# Designing a minibinder for an Enterocloster HPt protein

The target is an HPt domain-containing protein from Enterocloster.

Target sequence: MSKVKKEKSTMVTNWMTALKEAGADSDGALRRLSGNISLYQKILRMFPQDETYKQIEPALQANDWAALLAAAHTLKGVAGNLGLIPLSNARSDTVALLRAEQYVEAVASCAKIRDADTGFIEIIRLLEEA

Starting binder sequence: MLRELRRFLEELGMSPEEYRREHDGRRREFREELREFRRNPRPGNRRAYILFKRLFEEMERNYRDFFRRFDEEERR

The two are predicted to dock like this:
């Protein structure tokens, strides 16, 4: 009876579980937001994942390493504060490789940014459907 | 009645002083990054700047509200 309704409630609130399964540290993000779940959801819905990767592709095609560095660095701090750890790490790794002038490795690292963006975008779309 | 906000910190294993210092550090980092956006505007970064600025503003409001309520609890 009431335990069957637990599945329905779980489906409505599964977005945080999905984030954690994708590697997010949502508990750390909530700690930084003083436990404010509504604020966390609000900021996640504002997170522009598609736009940030869109800046990387033109820089890659032009071999514009300064532009690529700026694009990879963009939103690194936002991703970290929201607990989107795989995305924050991929951006940090790419920035470090570019600063070390390891361009072949940096280009390869950009795929990790895309993978992390794709994974989190799918989960954030669940917030919009709820 | 009960000290809800002190309990929140206890469940995190943090003193109020530690929590204040952590937020002060993040505020400093946000301010520096915001200045960098303003000094080095790039095409296509406008939405990223707006999001970053909004995050900073929301977090600052949330900080001020939390510590205002916390200080009120402690005075009672």
């Amino acid at each position: 009876m009431s335990k069957v309704k637990k599945e329905k409630s779980t489906m409505v609130t599964n977005w945080m579980t999905a984030l954690k399964e994708a590697g997010a540290d949502s508990d750390g993000a909530l700690r930084r937001l003083s436990g404010n779940i509504s604020l966390y959801q609000k900021i996640l819905r504002m997170f522009p994942q598609d736009e940030t990767y869109k800046q990387i592709e033109p820089a890659l095609q032009a071999n514009d390493w300064a532009a690529l560095l700026a694009a990879a660095h963009t939103l690194k701090g936002v991703a970290g504060n929201l607990g989107l750890i795989p995305l924050s790490n991929a951006r940090s790794d790419t920035v470090a490789l570019l600063r070390a002038e390891q361009y072949v490795e940096a280009v390869a690292s950009c795929a990790k940014i895309r993978d992390a963006d794709t994974g989190f975008i799918e989960i954030i779309r669940l917030l919009e459907e709820a | 009645m009960l000290r809800e906000l002190r309990r929140f910190l206890e469940e995190l294993g943090m003193s109020p002083e530690e929590y204040r210092r952590e937020h002060d550090g993040r505020r400093r980092e946000f301010r520096e990054e915001l200045r960098e956006f303003r000094r080095n505007p790039r095409p296509g970064n406008r939405r990223a700047y707006i999001l970053f600025k909004r995050l900073f503003e929301e977090m600052e409001r949330n900080y001020r509200d939390f510590f205002r309520r916390f200080d009120e609890e402690e005075r009672r």

All structures and outcomes here come from computational predictions of the interface, and none is measured.

## 1. F8H, E33T and F52M

Of the starting design, which serves as the reference, and the F8H/E33T/F52M variant, the reference is predicted to be by far the better binder. In the reference, binder Phe8 on helix 1 rests against target Ser34 and Gly35, Glu33 on helix 2 hydrogen-bonds to target His73, and Phe52 on helix 3 covers target Val78. The variant cannot be placed reliably, so no single swap can be blamed.

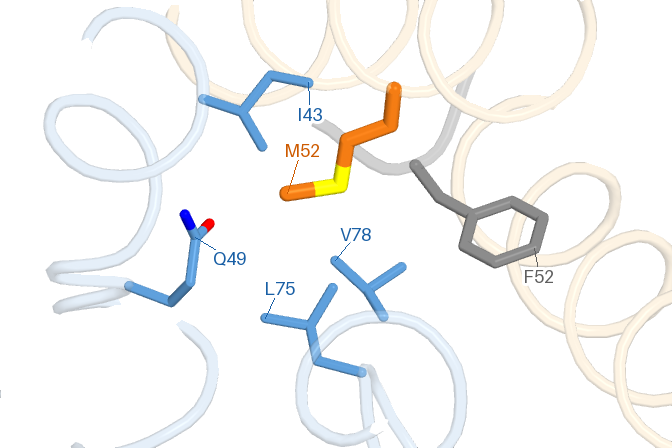
F52M near target Ile43, Leu75 and Val78, with the old side chain gray, the new one orange and target residues blue. Throughout, dashed lines are the polar contacts of just the one model drawn; the discussion ignores those that don't recur across predictions.

## 2. L12F and R26L

The binder is altered by L12F and R26L, and its predicted grip loosens sharply. Binder Leu12 on helix 1 lies against target Arg31, and binder Arg26 on helix 2 against target Arg32. Removing that pairing of positive charges looks attractive, but leucine also shortens the side chain, while phenylalanine adds bulk at position 12. No dependable complex emerges to separate these effects.

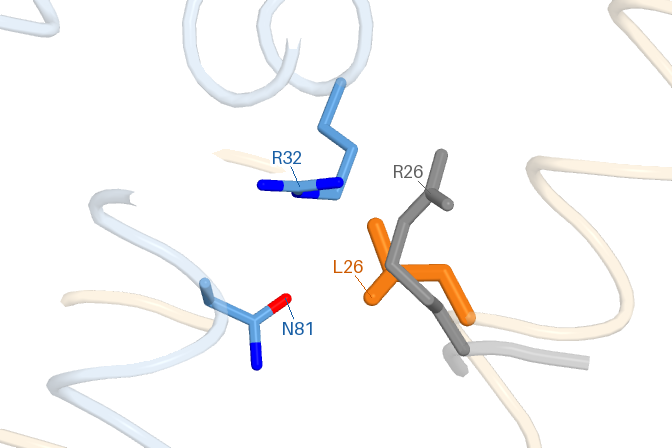
R26L with target Arg32 and Asn81.

## 3. Y19L, L51K and F66Y

With Y19L, L51K and F66Y, the binder is expected to bind much less tightly, and its placement is uncertain. In the reference, binder Tyr19 on helix 2 hydrogen-bonds to target Ser34 and the backbone of Arg31 and Ser34, which a leucine side chain cannot do. On helix 3, L51K puts a charge where leucine meets target Met46, and F66Y adds a hydroxyl to the ring touching target Ser34. Any of these could contribute.

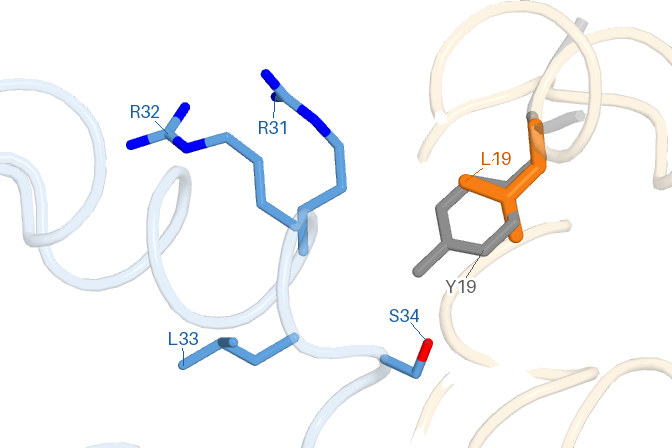
Y19L, laid onto the earlier design's pose, with target Arg31 and Ser34.

## 4. A48V and N62Y

With A48V and N62Y in place, the modelled binder plausibly binds far worse. Both positions are on helix 3. Binder Ala48 sits against target Leu75, while binder Asn62 hydrogen-bonds to target Asn36 and the Leu33 backbone and touches Leu39. Larger side chains may crowd either site, though the variant gives no trustworthy pose to check.

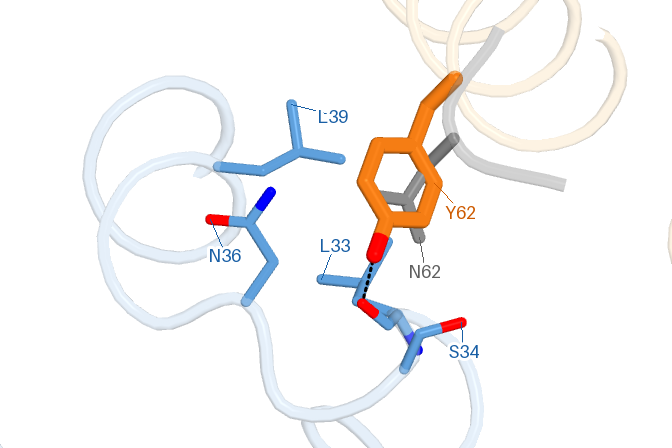
N62Y with target Leu33, Asn36 and Leu39.

## 5. M14L, Y19F and E22R

According to the prediction, M14L, Y19F and E22R make the binder much worse at holding the target. All three original residues meet target Arg31: the loop residue Met14 by packing, Tyr19 through a hydrogen bond to its backbone, and Glu22 on helix 2 through a salt bridge. Losing the hydroxyl and reversing the charge may explain why no clear binding arrangement is found.

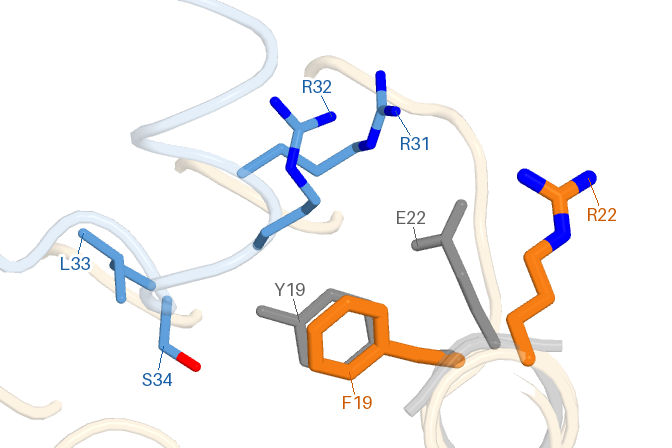
Y19F and E22R, laid onto the earlier design's pose, with target Arg31 and Ser34.

## 6. F8L, R42K and E58T

Against the target, the F8L/R42K/E58T form is predicted to perform far worse than the reference, without a credible pose. F8L removes the ring beside target Ser34 and Gly35, and R42K shortens a binder loop residue touching target Ala70. Probably more disruptive, E58T takes away the helix 3 charge that pairs with target Lys42, but it is not tested alone.

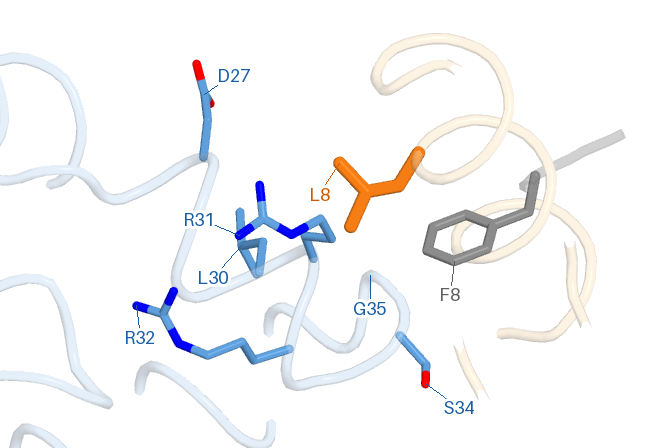
F8L, laid onto the earlier design's pose, with target Arg31, Ser34 and Gly35.

## 7. F30M

Between the reference and the F30M variant, the better predicted binder is the variant. Binder Phe30 on helix 2 presses against target Asn81, which methionine only grazes. Meanwhile, binder Glu33 now packs against target His73, and binder Phe52 reaches target Gly77. A slimmer, flexible side chain may let these neighbors settle closer. F30M is carried into the new reference.

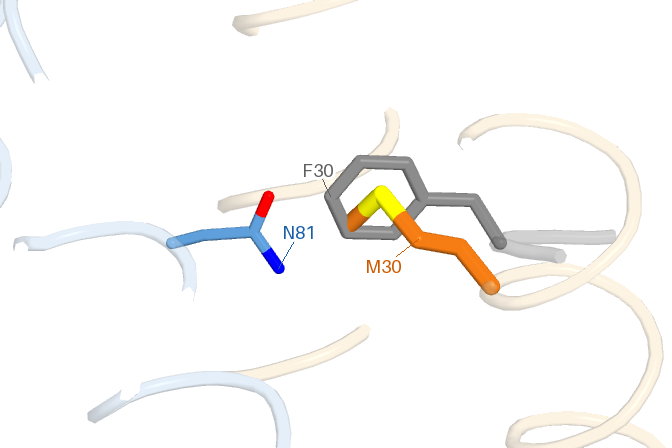
F30M with target Asn81.

## 8. N62D

N62D alters the binder, and its computed hold weakens greatly, leaving no reliable pose. Binder Asn62 hydrogen-bonds to target Asn36 and the Leu33 backbone while nestling against Asn36 and Leu39. Aspartate has almost the same shape, but is charged and cannot donate a side-chain hydrogen bond. This lone swap suggests that the site needs the neutral amide.

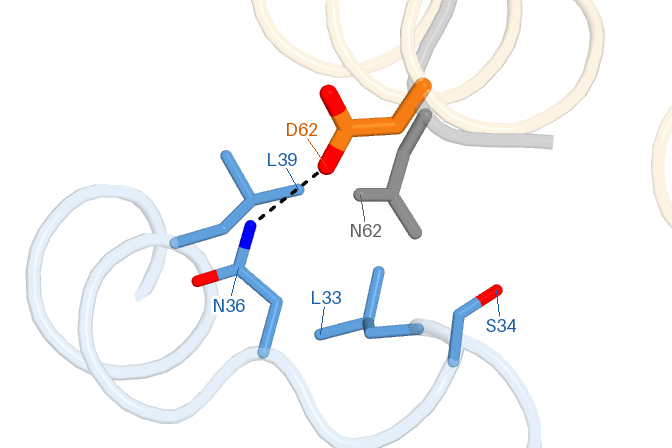
N62D with target Leu33, Asn36 and Leu39.

## 9. F8L, F52Y and M59K

With F8L, F52Y and M59K, binding is expected to be far weaker. Binder position 8 again loses its ring, and the ring at 52, over target Gly77 and Val78, gains a hydroxyl. M59K places a charge on helix 3 where methionine contacts target Leu33 and Asn81. Burying lysine could be costly, but the modelled complex is too uncertain to tell.

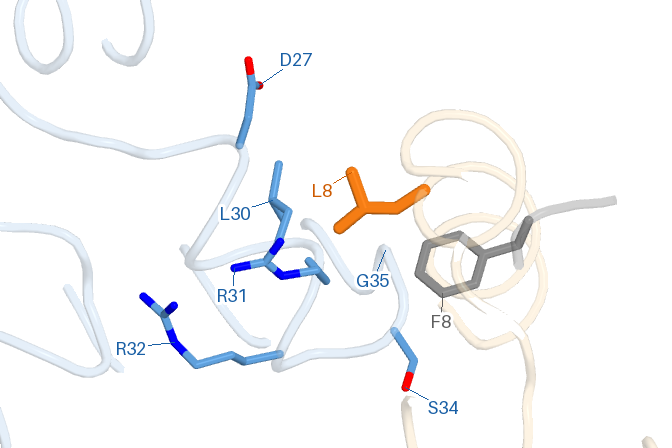
F8L, laid onto the earlier design's pose, with target Arg31, Ser34 and Gly35.

## 10. L12W, R42V and M59E

Carrying L12W, R42V and M59E, the binder plausibly binds much worse, judging by the model. Binder Trp12 keeps target Arg31 and adds Asp27, while binder Val42 keeps target Ala70 but loses Ala67. Binder Glu59 trades target Asn81 for Arg32 and stays against hydrophobic Leu33, perhaps a poor place for a charge. Elsewhere, binder Phe8 gains target Arg31, and binder Glu33 leaves target His73.

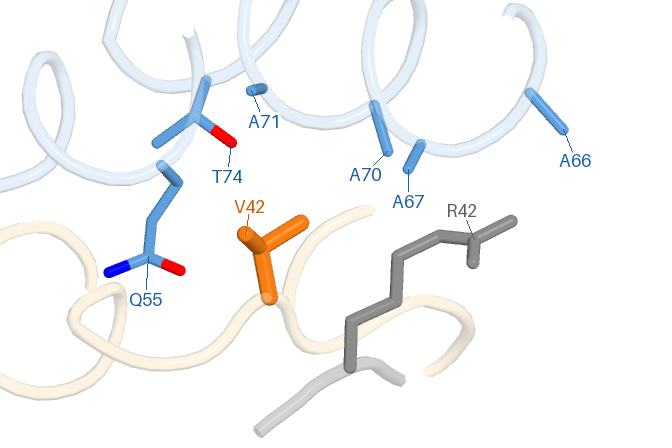
R42V with target Ala67 and Ala70.

## 11. Y19F, E33K and N62P

The prediction has Y19F, E33K and N62P leaving the binder far less able to hold the target, with no convincing placement. E33K reverses the charge beside target His73. The other swaps remove the hydroxyl and amide that hydrogen-bond to the target stretch from Arg31 to Asn36, and proline may also distort helix 3.

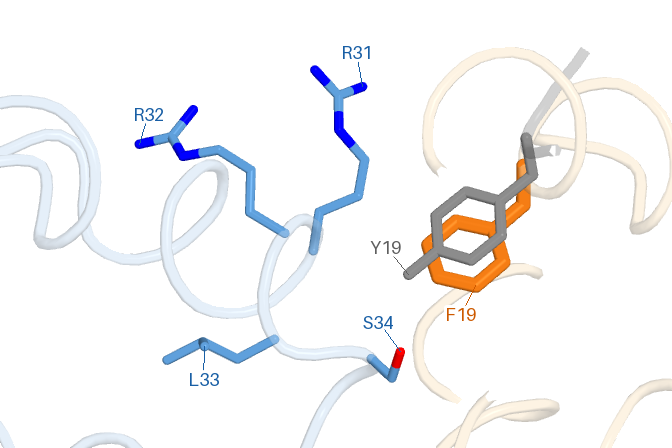
Y19F with target Arg31 and Ser34.

## 12. E33K, A48G and L51M

The E33K/A48G/L51M form is predicted to perform better against the target than the reference. Binder Lys33 has no lasting target contact, so the earlier one with His73 seems dispensable. Binder Ala48 leans on target Thr74, whereas glycine only brushes Gln55, Thr74 and Leu75. Binder Met51 keeps leucine's contacts with target Met46, Phe47 and Val78. A flexible chain and a smaller neighbor may fit this hydrophobic patch more comfortably, but the contacts do not single out a cause. All three swaps join the reference.

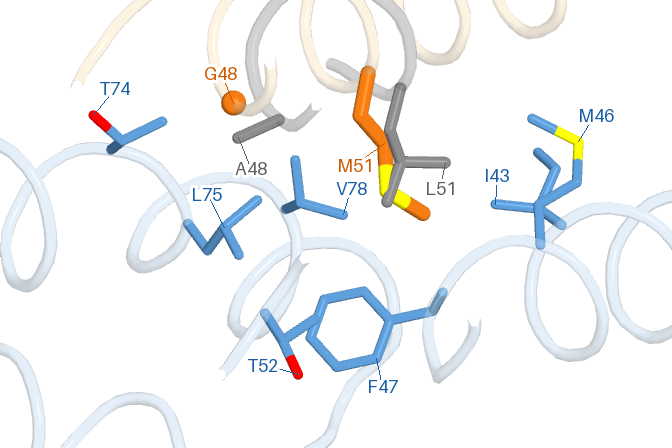
L51M and A48G with target Met46, Phe47, Thr74, Leu75 and Val78.

## 13. L12R, Y19F and E58V

Of the reference and the L12R/Y19F/E58V variant, the reference is the much stronger predicted binder. L12R brings a positive charge toward target Arg31, and Y19F again deletes the hydrogen-bonding hydroxyl. E58V removes the salt bridge to target Lys42 from a residue that also touches target Leu39. Each is a possible reason why the variant finds no well-defined pose.

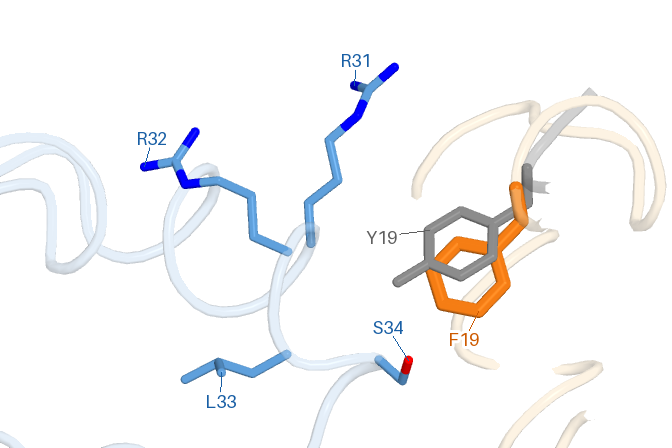
Y19F, laid onto the earlier design's pose, with target Arg31 and Ser34.

## 14. L12F and G44Q

The binder takes on L12F and G44Q, and its modelled grip loosens. Binder Phe12 contacts target Arg31 as leucine does. On helix 3, binder Gly44 only skims the target, whereas glutamine lies against target Ala67, Ala70 and Ala71 and makes a backbone hydrogen bond to Thr74. The added contact does not improve the prediction, and the contacts leave the decline unexplained.

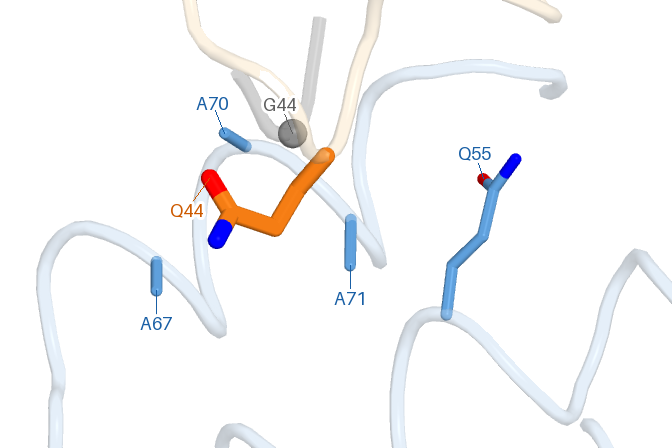
G44Q with target Gln55, Ala67, Ala70 and Ala71.

## 15. R26V, R42E and L55I

With R26V, R42E and L55I, the binder is expected to attach much less tightly. Binder Val26 still touches target Arg32, without the like charge, and binder Glu42 leaves target Ala70 for Leu69 and a salt bridge with Arg99. On helix 3, binder Ile55 keeps target Ile43 and Val78 but loses Asn81. Binder Phe8 also loses target Arg31, and binder Asn62 gains a hydrogen bond to target Ser34 while no longer packing against Asn36. These shifts may outweigh the improved charge pairing.

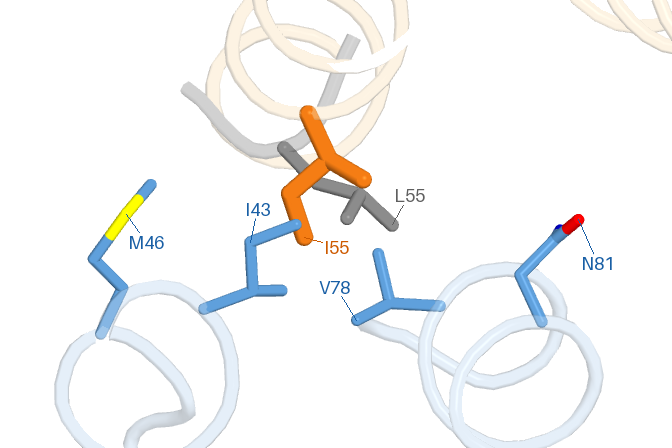
L55I with target Ile43, Val78 and Asn81.

## 16. F8Y and F66L

With F8Y and F66L in place, the predicted complex plausibly holds together less well. Binder Tyr8 retains target Arg31, Ser34 and Gly35 and adds a hydrogen bond to the Arg31 backbone. However, binder Leu66 hardly reaches target Ser34, which phenylalanine covers, and binder Leu12 loses target Arg31. Binder Tyr19 now rests on Ser34, but the missing ring at 66 may cost more than the new contacts supply.

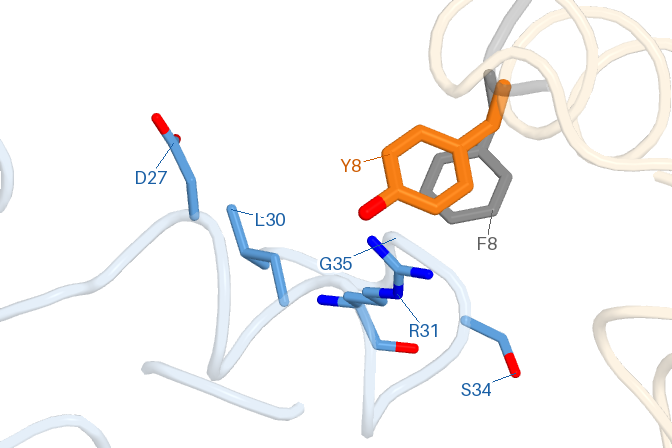
F8Y with target Arg31, Ser34 and Gly35.

## 17. F8W and F52Y

According to the prediction, F8W and F52Y make the binder better at holding the target. The partners stay the same: target Arg31, Ser34 and Gly35 for binder Trp8, and target Gly77 and Val78 for binder Tyr52. Binder Leu12 loses target Arg31. Larger aromatic side chains may cover these exposed, glycine-containing surfaces more fully, though neither swap can be credited alone. Both are carried into the reference.

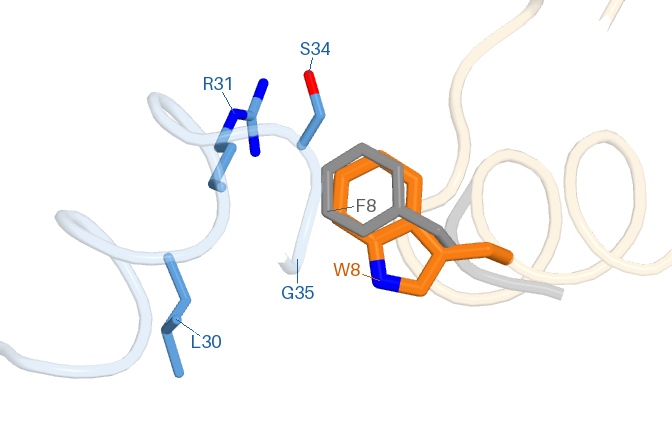
F8W with target Arg31, Ser34 and Gly35.

## 18. L55I

Against the target, the L55I form is computed to perform worse than the reference. Binder Ile55 keeps target Ile43 and Val78 but exchanges Asn81 for Met46. Nearby, binder Met51 loses target Val78 and gains Asp50. Binder Leu12 and Tyr19 regain packing on target Arg31, without rescuing the result. Isoleucine branches closer to the backbone than leucine, which may upset the fit around target Val78.

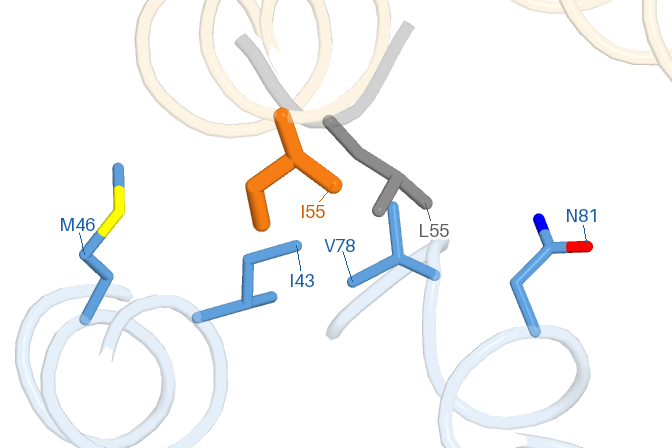
L55I with target Ile43, Met46, Val78 and Asn81.

## The final design and what the target wants

The best design is variant 17, combining F8W, F30M, E33K, A48G, L51M and F52Y. Its interface is modelled with confidence, and it is predicted to bind far better than the starting design.

Final binder sequence: MLRELRRWLEELGMSPEEYRREHDGRRREMREKLREFRRNPRPGNRRGYIMYKRLFEEMERNYRDFFRRFDEEERR

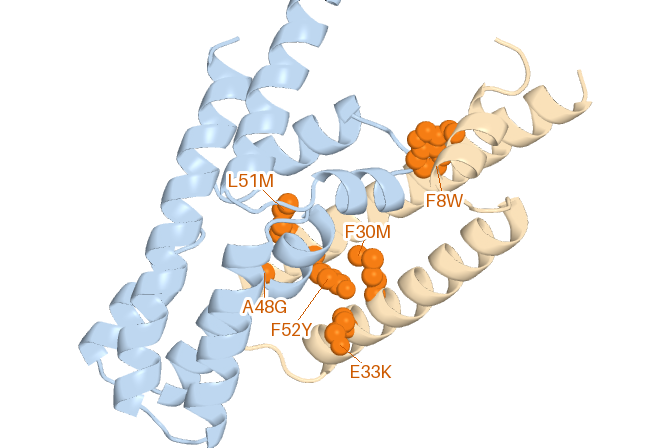
The final complex, with the target pale blue, the binder pale orange and side chains that differ from the start as orange spheres.

The predictions favor a largely hydrophobic face on binder helix 3, with Met51, Tyr52 and Leu55 covering the target patch around Ile43, Met46, Leu75, Gly77 and Val78. Leucine is preferred to isoleucine at 55, and methionine to phenylalanine at 30 on helix 2. Glycine suits 48, at least alongside Met51 and Lys33.

Along the target stretch from Arg31 to Asn36, they favor aromatic rings at binder positions 8 and 66 and hydrogen-bond donors at Tyr19 and Asn62. The evidence for Asn62 is direct, while Tyr19 is only ever replaced alongside other swaps. The favored designs also keep salt bridges from binder Glu22, Arg47 and Glu58 to target Arg31, Glu51 and Lys42, respectively.

The predictions argue against aspartate at binder position 62 and, less directly, against losing the Tyr19 hydroxyl, shrinking the rings at 8 and 66, or placing charges at 51 and 59. An extra contact or a removed charge clash is not enough by itself, and the favored swaps preserve the hydrogen bonds to the target's Arg31 to Asn36 stretch while adjusting the packing around them.